# Tuning a minibinder against a YhcH/YjgK/YiaL family protein

Target, a YhcH/YjgK/YiaL family protein: MICDALEHLNRYRGLHRNLDTAIDYLTAYHVAHDLSDLPLGRTEVDGGNVFINVMEADLSPDSTRLEYHKKYADLQIDLTGGEGWGYTTLPGEEAGEFTGDIGFRTSPDAVSGTLGEGRFVLFFPGELHKPGVARPGCAHVRKAVIKIRMED

Starting minibinder, 92 residues: GEITYYVFLFDEKGKPLNYFRIEAPRDASAEELERIIRERLEEASREGKVDMSLYSVEEVREAVRDLENEPEGVASSLPDNVRVVRVKAREN

Folding the sequences together gives this model.
Amino acid sequence: MICDALEHLNRYRGLHRNLDTAIDYLTAYHVAHDLSDLPLGRTEVDGGNVFINVMEADLSPDSTRLEYHKKYADLQIDLTGGEGWGYTTLPGEEAGEFTGDIGFRTSPDAVSGTLGEGRFVLFFPGELHKPGVARPGCAHVRKAVIKIRMED
Amino acid sequence: GEITYYVFLFDEKGKPLNYFRIEAPRDASAEELERIIRERLEEASREGKVDMSLYSVEEVREAVRDLENEPEGVASSLPDNVRVVRVKAREN
Repeated sequence: MICDALEHLNRYRGLHRNLDTAIDYLTAYHVAHDLSDLPLGRTEVDGGNVFINVMEADLSPDSTRLEYHKKYADLQIDLTGGEGWGYTTLPGEEAGEFTGDIGFRTSPDAVSGTLGEGRFVLFFPGELHKPGVARPGCAHVRKAVIKIRMED
Repeated sequence: GEITYYVFLFDEKGKPLNYFRIEAPRDASAEELERIIRERLEEASREGKVDMSLYSVEEVREAVRDLENEPEGVASSLPDNVRVVRVKAREN
């Protein structure tokens, strides 16, 4: 898991070619216009290797439920608002079937942080995380989730 | 080597409409870059992804000229092999 300022994205080039593509696209986009102008819906940066989903989402109360992916990393940015997120290195307990590159586990122990204010968070394949957590004063966001294929 | 160009297309109100990515040799002339961009715009138009009534030869030429005049701070935020081209819609 990496959480940093958007202006520091270039620090993380060299880890994976598809992450480089995502970083370069976001940096180029931000040069050309505000990231808040990212269009709703799906934008294919490099087909199924790198794409962006922009959506509006109601945030959920905090819970012990975390998700993980096997193929894709998630680079997440709040375009409006500031959601909470959680992350754990513990293995957690199985909480359902894995389908469509998403699985769930429960764990009572998570490190937490926030989005908004020009931050991003990057969750790698296999990492247990929970985005979309409501905070005092923030129950709704518009967000970008950049999907970055790292596994086959 | 090669330079990757992210070519962003804007509407008459200055809002982003679309983009495409091209590669060109690092030593490509402004005229060569203009030709490559125009060819990609024509291809995208045939695919229904671009409205060519918004973009003429002059808009592409201006976009490439503006690239040479890009503010230093903006240019330094990109990798050495990545550049941004902003193609503005023709005004009515």

The site centres on a helical stretch of the target, where Ala28 and Ala32 form a low patch among the larger Tyr25, Tyr29 and Val31, with Asp24 at one end and His33 at the other. The binder covers it with Tyr6, Phe8 and Phe10 from strand 1, Val82 and Val84 from strand 3, and Leu78 from a loop. Binder strand 2 meets a target strand running from Glu44 to Asp46.

Every structure and outcome here is computed, and no binding has been measured. Each design is built on and compared with the template, meaning the best design so far.

## F10V

Binder Phe10, on strand 1, rests against target Ala32 and His33. With valine in its place, the design ranks lower than the template.

The prediction no longer places the binder reliably, so there are no new contacts to inspect. Valine suits a strand, but it is probably too short to cover the end of the target helix as the ring does.

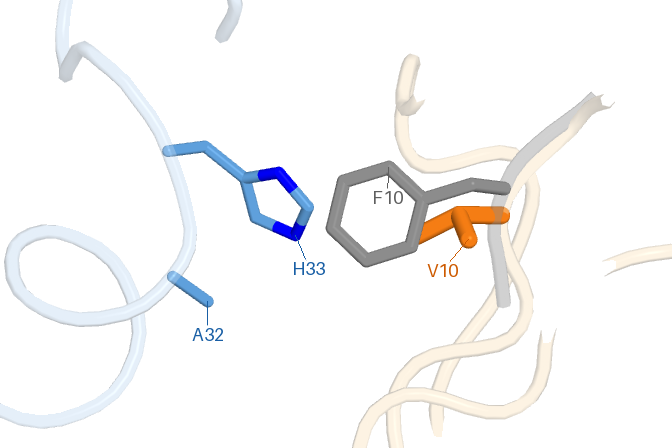
F10V beside target Ala32 and His33, with the old side chain in gray, the new one in orange and target residues in blue. Only one of the repeated predictions is pictured each time, with dashes for its possible hydrogen bonds; the text goes by what most predictions agree on, which may be fewer bonds.

## Y19H

On binder strand 2, Tyr19 lies against target Tyr25 and Val45 and hydrogen bonds to the backbone of Glu44 and Val45. Substituting histidine leaves the ranking about level, and the template stays.

His19 keeps the Tyr25 contact and the Glu44 bond but loses Val45. Elsewhere, binder Pro79 gains target Asp24, while binder Leu78 loses target Val31. A smaller polar ring seems able to do much of tyrosine's job.

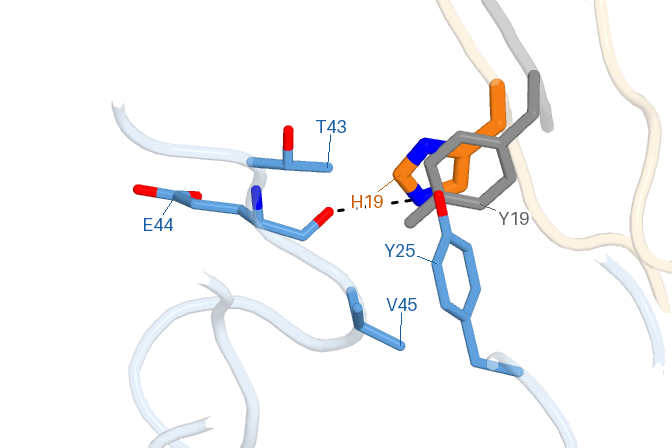
Y19H with target Tyr25, Thr43, Glu44 and Val45.

## L78V

Leu78 reaches from a binder loop to Thr27, Ala28 and Val31 on the target helix. Shortening it to valine gives a design that ranks lower.

No dependable binding arrangement emerges. Both side chains are hydrophobic, so the likely issue is shape: valine branches next to the backbone and may not span the gap.

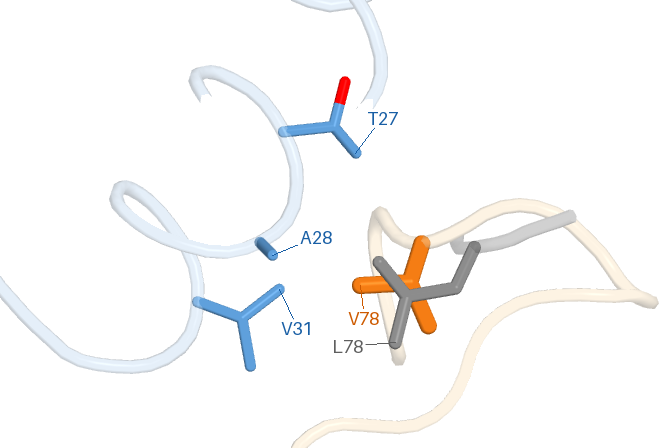
L78V facing target Thr27, Ala28 and Val31.

## Y6F/Y19H/F20L

This design combines Y19H with two other substitutions. Binder Tyr6 sits on target Asp24, Tyr25 and Ala28, binder Tyr19 links target Tyr25 with the target strand, and binder Phe20, on strand 2, has no consistent target contact. The combination ranks far higher and becomes the template.

Phe6 touches the same residues as before, His19 now hydrogen bonds to target Tyr25 as well as the Glu44 backbone, and Leu20 stays out of the interface. Removing the hydroxyl at position 6 may make that ring easier to bury, and Leu20 could change the binder's own packing. Y19H alone makes little difference, but the other two are never isolated, so the credit belongs to the set.

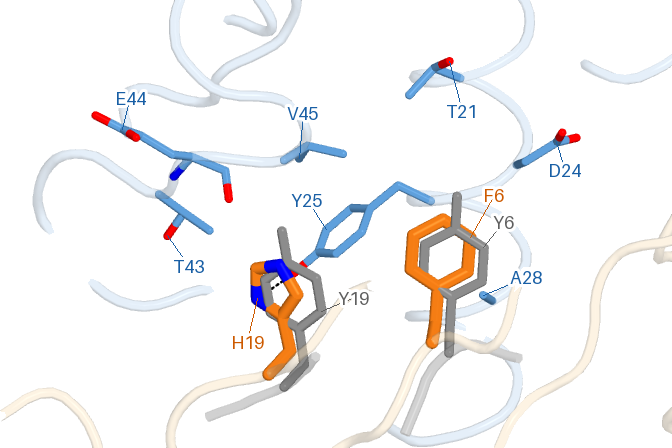
Y6F and Y19H among target residues including Asp24, Tyr25, Ala28 and Glu44.

## V84I

Binder Val84, on strand 3, contacts target Ala28 and Val31, and isoleucine enlarges it by one carbon. This design ranks lower than the new template.

Ile84 touches the same residues, so the contacts do not explain the drop. There may simply be little spare room between sheet and helix.

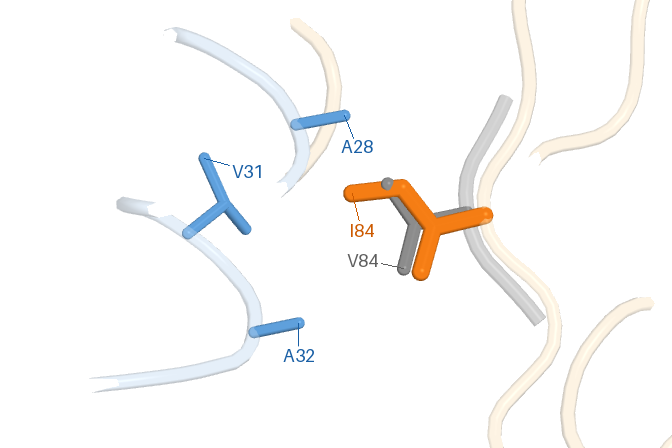
V84I next to target Ala28, Val31 and Ala32.

## V84S

The same valine, over target Ala28 and Val31, now becomes the smaller, polar serine. The ranking is essentially unchanged, and the template keeps Val84.

Ser84 retains both neighbours and adds a hydrogen bond to the Ala28 backbone, while binder Arg86 gains contact with target Ala32. These gains may offset the lost hydrophobic surface. Taken with V84I, this suggests that size matters more here than polarity.

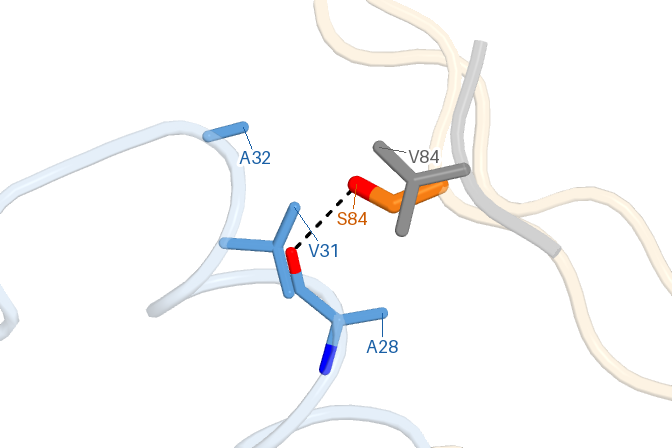
V84S next to target Ala28, Val31 and Ala32.

## V82D

Also on binder strand 3, Val82 leans on target Asp24. An aspartate here ranks far lower.

Asp82 puts its negative charge close to that of Asp24, making repulsion the likely cause. A new hydrogen bond from binder Arg21 to the backbone of target Val45 evidently does not compensate.

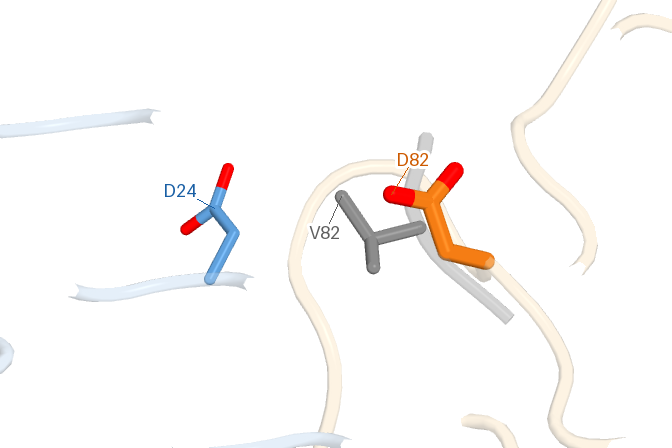
V82D opposite target Asp24.

## L78F

In the current template, binder Leu78 touches target Thr27 and Ala28. Replacing it with phenylalanine sends the design far lower in the ranking.

The ring keeps those contacts and also reaches target Val31, but binder Val84 loses its own contact with Val31. The larger side chain may be wedging strand 3 away from the helix. An added contact is worth little if it disturbs a neighbour.

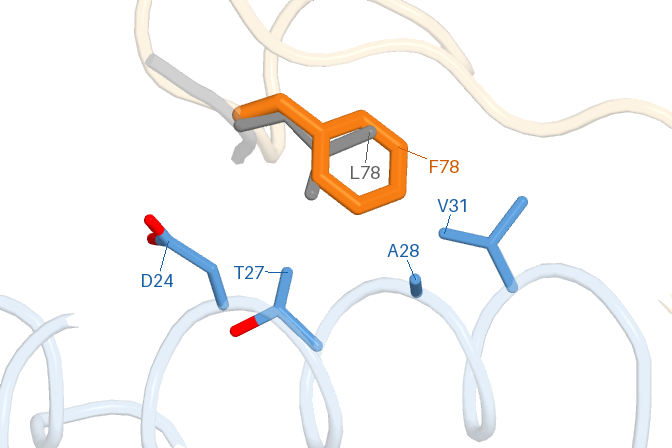
L78F with target Asp24, Thr27, Ala28 and Val31.

## F8Y

Binder Phe8 sits at the middle of the site, against target Tyr25, Ala28, Tyr29, Ala32 and His33. Tyrosine adds a hydroxyl to its tip, and the design ranks far lower.

The binder's position becomes uncertain. A plausible reading is that the ring fits snugly, so the hydroxyl either clashes or is buried without a hydrogen-bond partner.

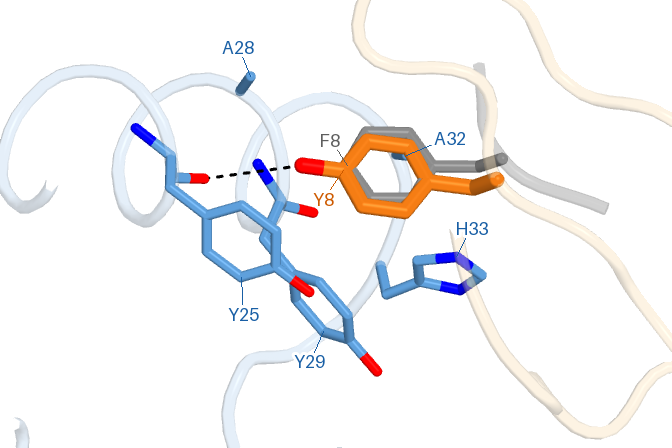
F8Y among target Tyr25, Ala28, Tyr29, Ala32 and His33.

## F6N

Asparagine replaces binder Phe6, which covers target Asp24, Tyr25 and Ala28. The result ranks far below the template.

No trustworthy complex is predicted. Both tyrosine and phenylalanine support a modelled interface from this position, which suggests that a short amide cannot replace their broad ring surface.

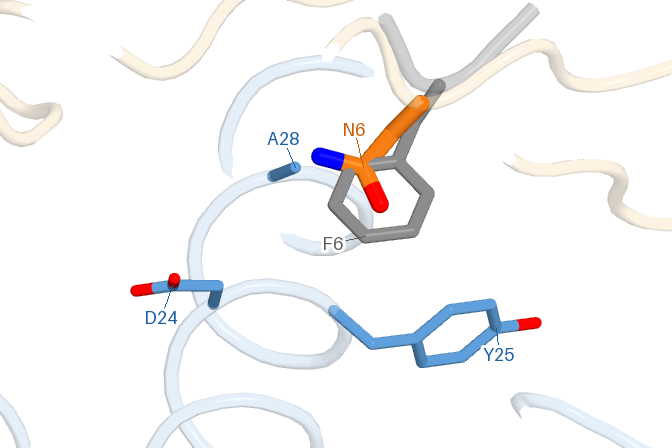
F6N beside target Asp24, Tyr25 and Ala28.

## F8L/S77N/V84L

Three binder residues change together. Phe8 occupies the patch around target Ala28 and Tyr29, loop residue Ser77 hydrogen bonds through its backbone to target Asn10, and Val84 meets target Ala28 and Val31. This design ranks far lower.

Its docking is too uncertain to read. Losing the ring at 8 and adding bulk at 84 are both reasonable suspects, given the earlier designs, but neither can be separated from S77N.

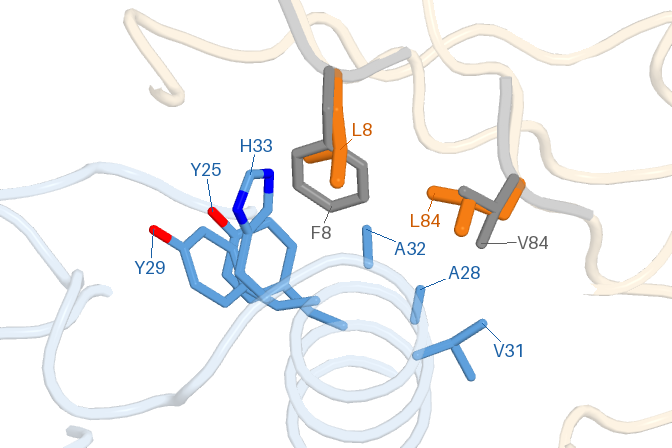
F8L and V84L with target Tyr25, Ala28, Tyr29, Val31, Ala32 and His33.

## H19Y/L20F/M52L

Binder positions 19 and 20 return to their starting residues, and loop residue Met52 becomes leucine. His19 hydrogen bonds to target Tyr25 and the Glu44 backbone, whereas Leu20 and Met52 make no lasting target contact. Against the template, the design ranks far lower.

The prediction does not settle on a complex. Since Phe6 is still present, it does not guarantee a high rank. His19 and Leu20 may well contribute, although M52L could also be responsible.

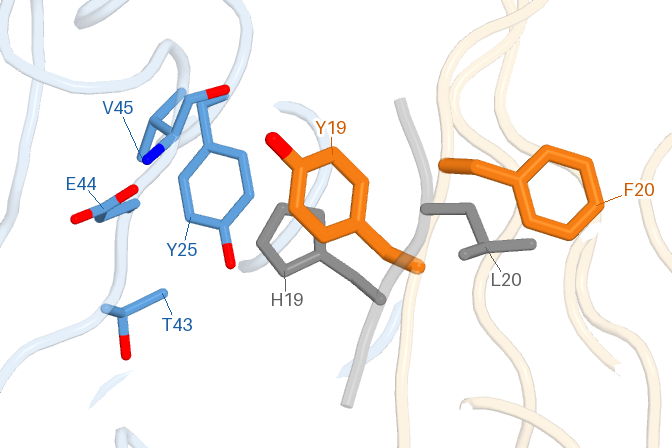
H19Y and L20F, shown with target Tyr25, Thr43, Glu44 and Val45.

## F6H/H19N/V74A

These substitutions affect binder Phe6, over target Asp24, Tyr25 and Ala28; binder His19, bonded to target Tyr25 and Glu44; and binder Val74, a loop residue touching target Val31. Together they rank far lower.

Again the binder has no reliable placement. Each substitution trims hydrophobic or ring surface, so weaker predicted packing is a reasonable guess, with the individual shares unknown.

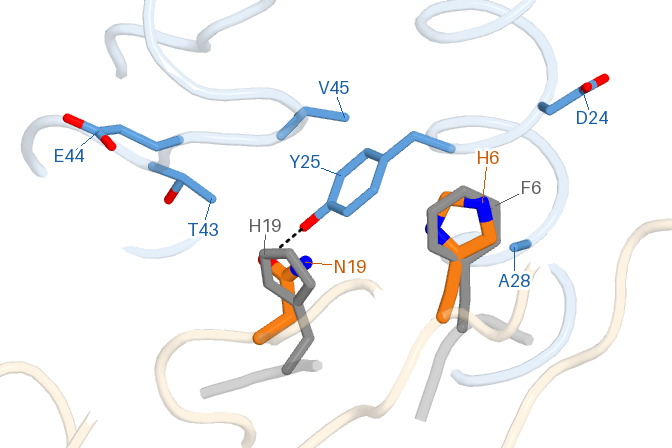
F6H and H19N near target residues including Asp24, Tyr25, Ala28 and Glu44.

## L78E

Binder Leu78, against target Thr27 and Ala28, becomes glutamate. The design ranks far lower, with no dependable geometry to examine.

A carboxylate is costly to bury, and this one could also be repelled by nearby target Asp24. With valine and phenylalanine ranking lower too, the position appears to need both leucine's shape and its nonpolar character.

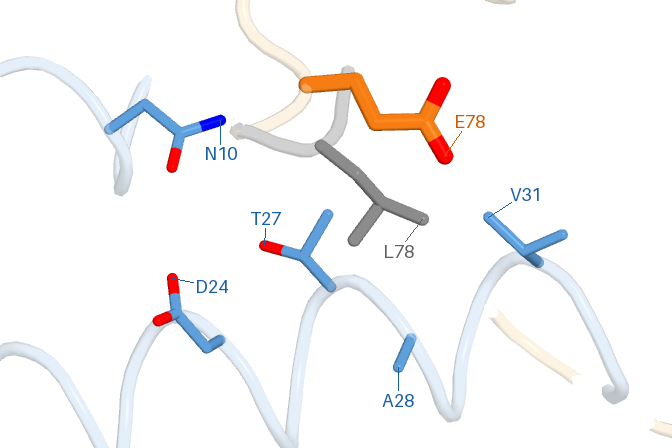
L78E with target Asn10, Asp24, Thr27, Ala28 and Val31.

## L17R

Leu17, on binder strand 2, has no consistent contact with the target. With arginine there, the design ranks far higher and becomes the template.

Arg17 only grazes Asp37 and Pro39 in a target loop, but its neighbours gain contacts. Binder Lys15 now lies against Asp37 and forms a salt bridge with it, and binder Pro16 reaches target Tyr29, while binder Phe8 loses target His33. The benefit therefore looks largely indirect: extra positive charge near Asp37 may draw this edge of the binder toward the target.

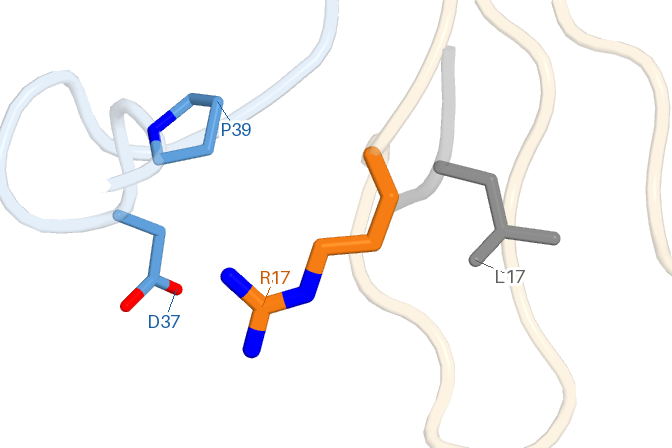
L17R with target Asp37 and Pro39.

## The resulting design: Y6F/L17R/Y19H/F20L

The best design overall carries these four substitutions. It ranks far higher than the start, and its interface is predicted with confidence.

Final sequence: GEITYFVFLFDEKGKPRNHLRIEAPRDASAEELERIIRERLEEASREGKVDMSLYSVEEVREAVRDLENEPEGVASSLPDNVRVVRVKAREN

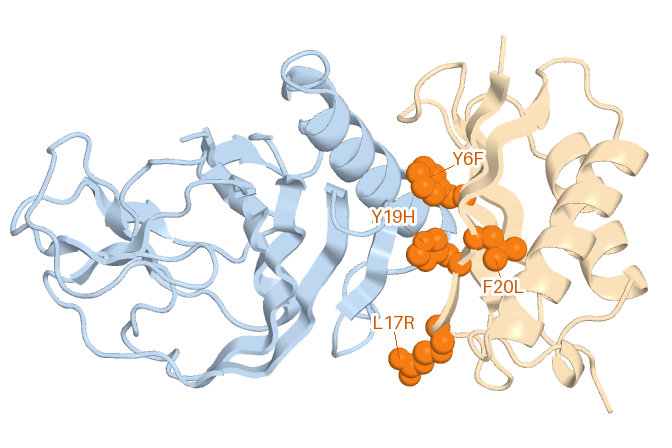
The whole final complex, with the target in pale blue, the binder in pale orange and the Y6F/L17R/Y19H/F20L side chains as orange spheres.

## What this target wants from a binder

The predictions favor a closely fitted nonpolar centre over target Tyr25, Ala28 and Ala32. On the binder, that means phenylalanine at 6 and 8, leucine at 78, and a small residue such as valine or serine at 84. Phenylalanine is also preferred to valine at 10, although it is not among the final contacts.

Around that centre, they favor complementary polar groups. Binder His19, carried forward with Leu20, lies on target Tyr25 and bonds to the Glu44 backbone. Positive side chains suit the acidic rim, with binder Arg21 at target Asp46 and binder Lys15 and Arg17 near target Asp37.

The changes to avoid, by these predictions, are negative charge at binder positions 78 and 82, extra bulk at 78 or 84, a hydroxyl on the ring at 8, and shorter side chains at 6, 10 or 78.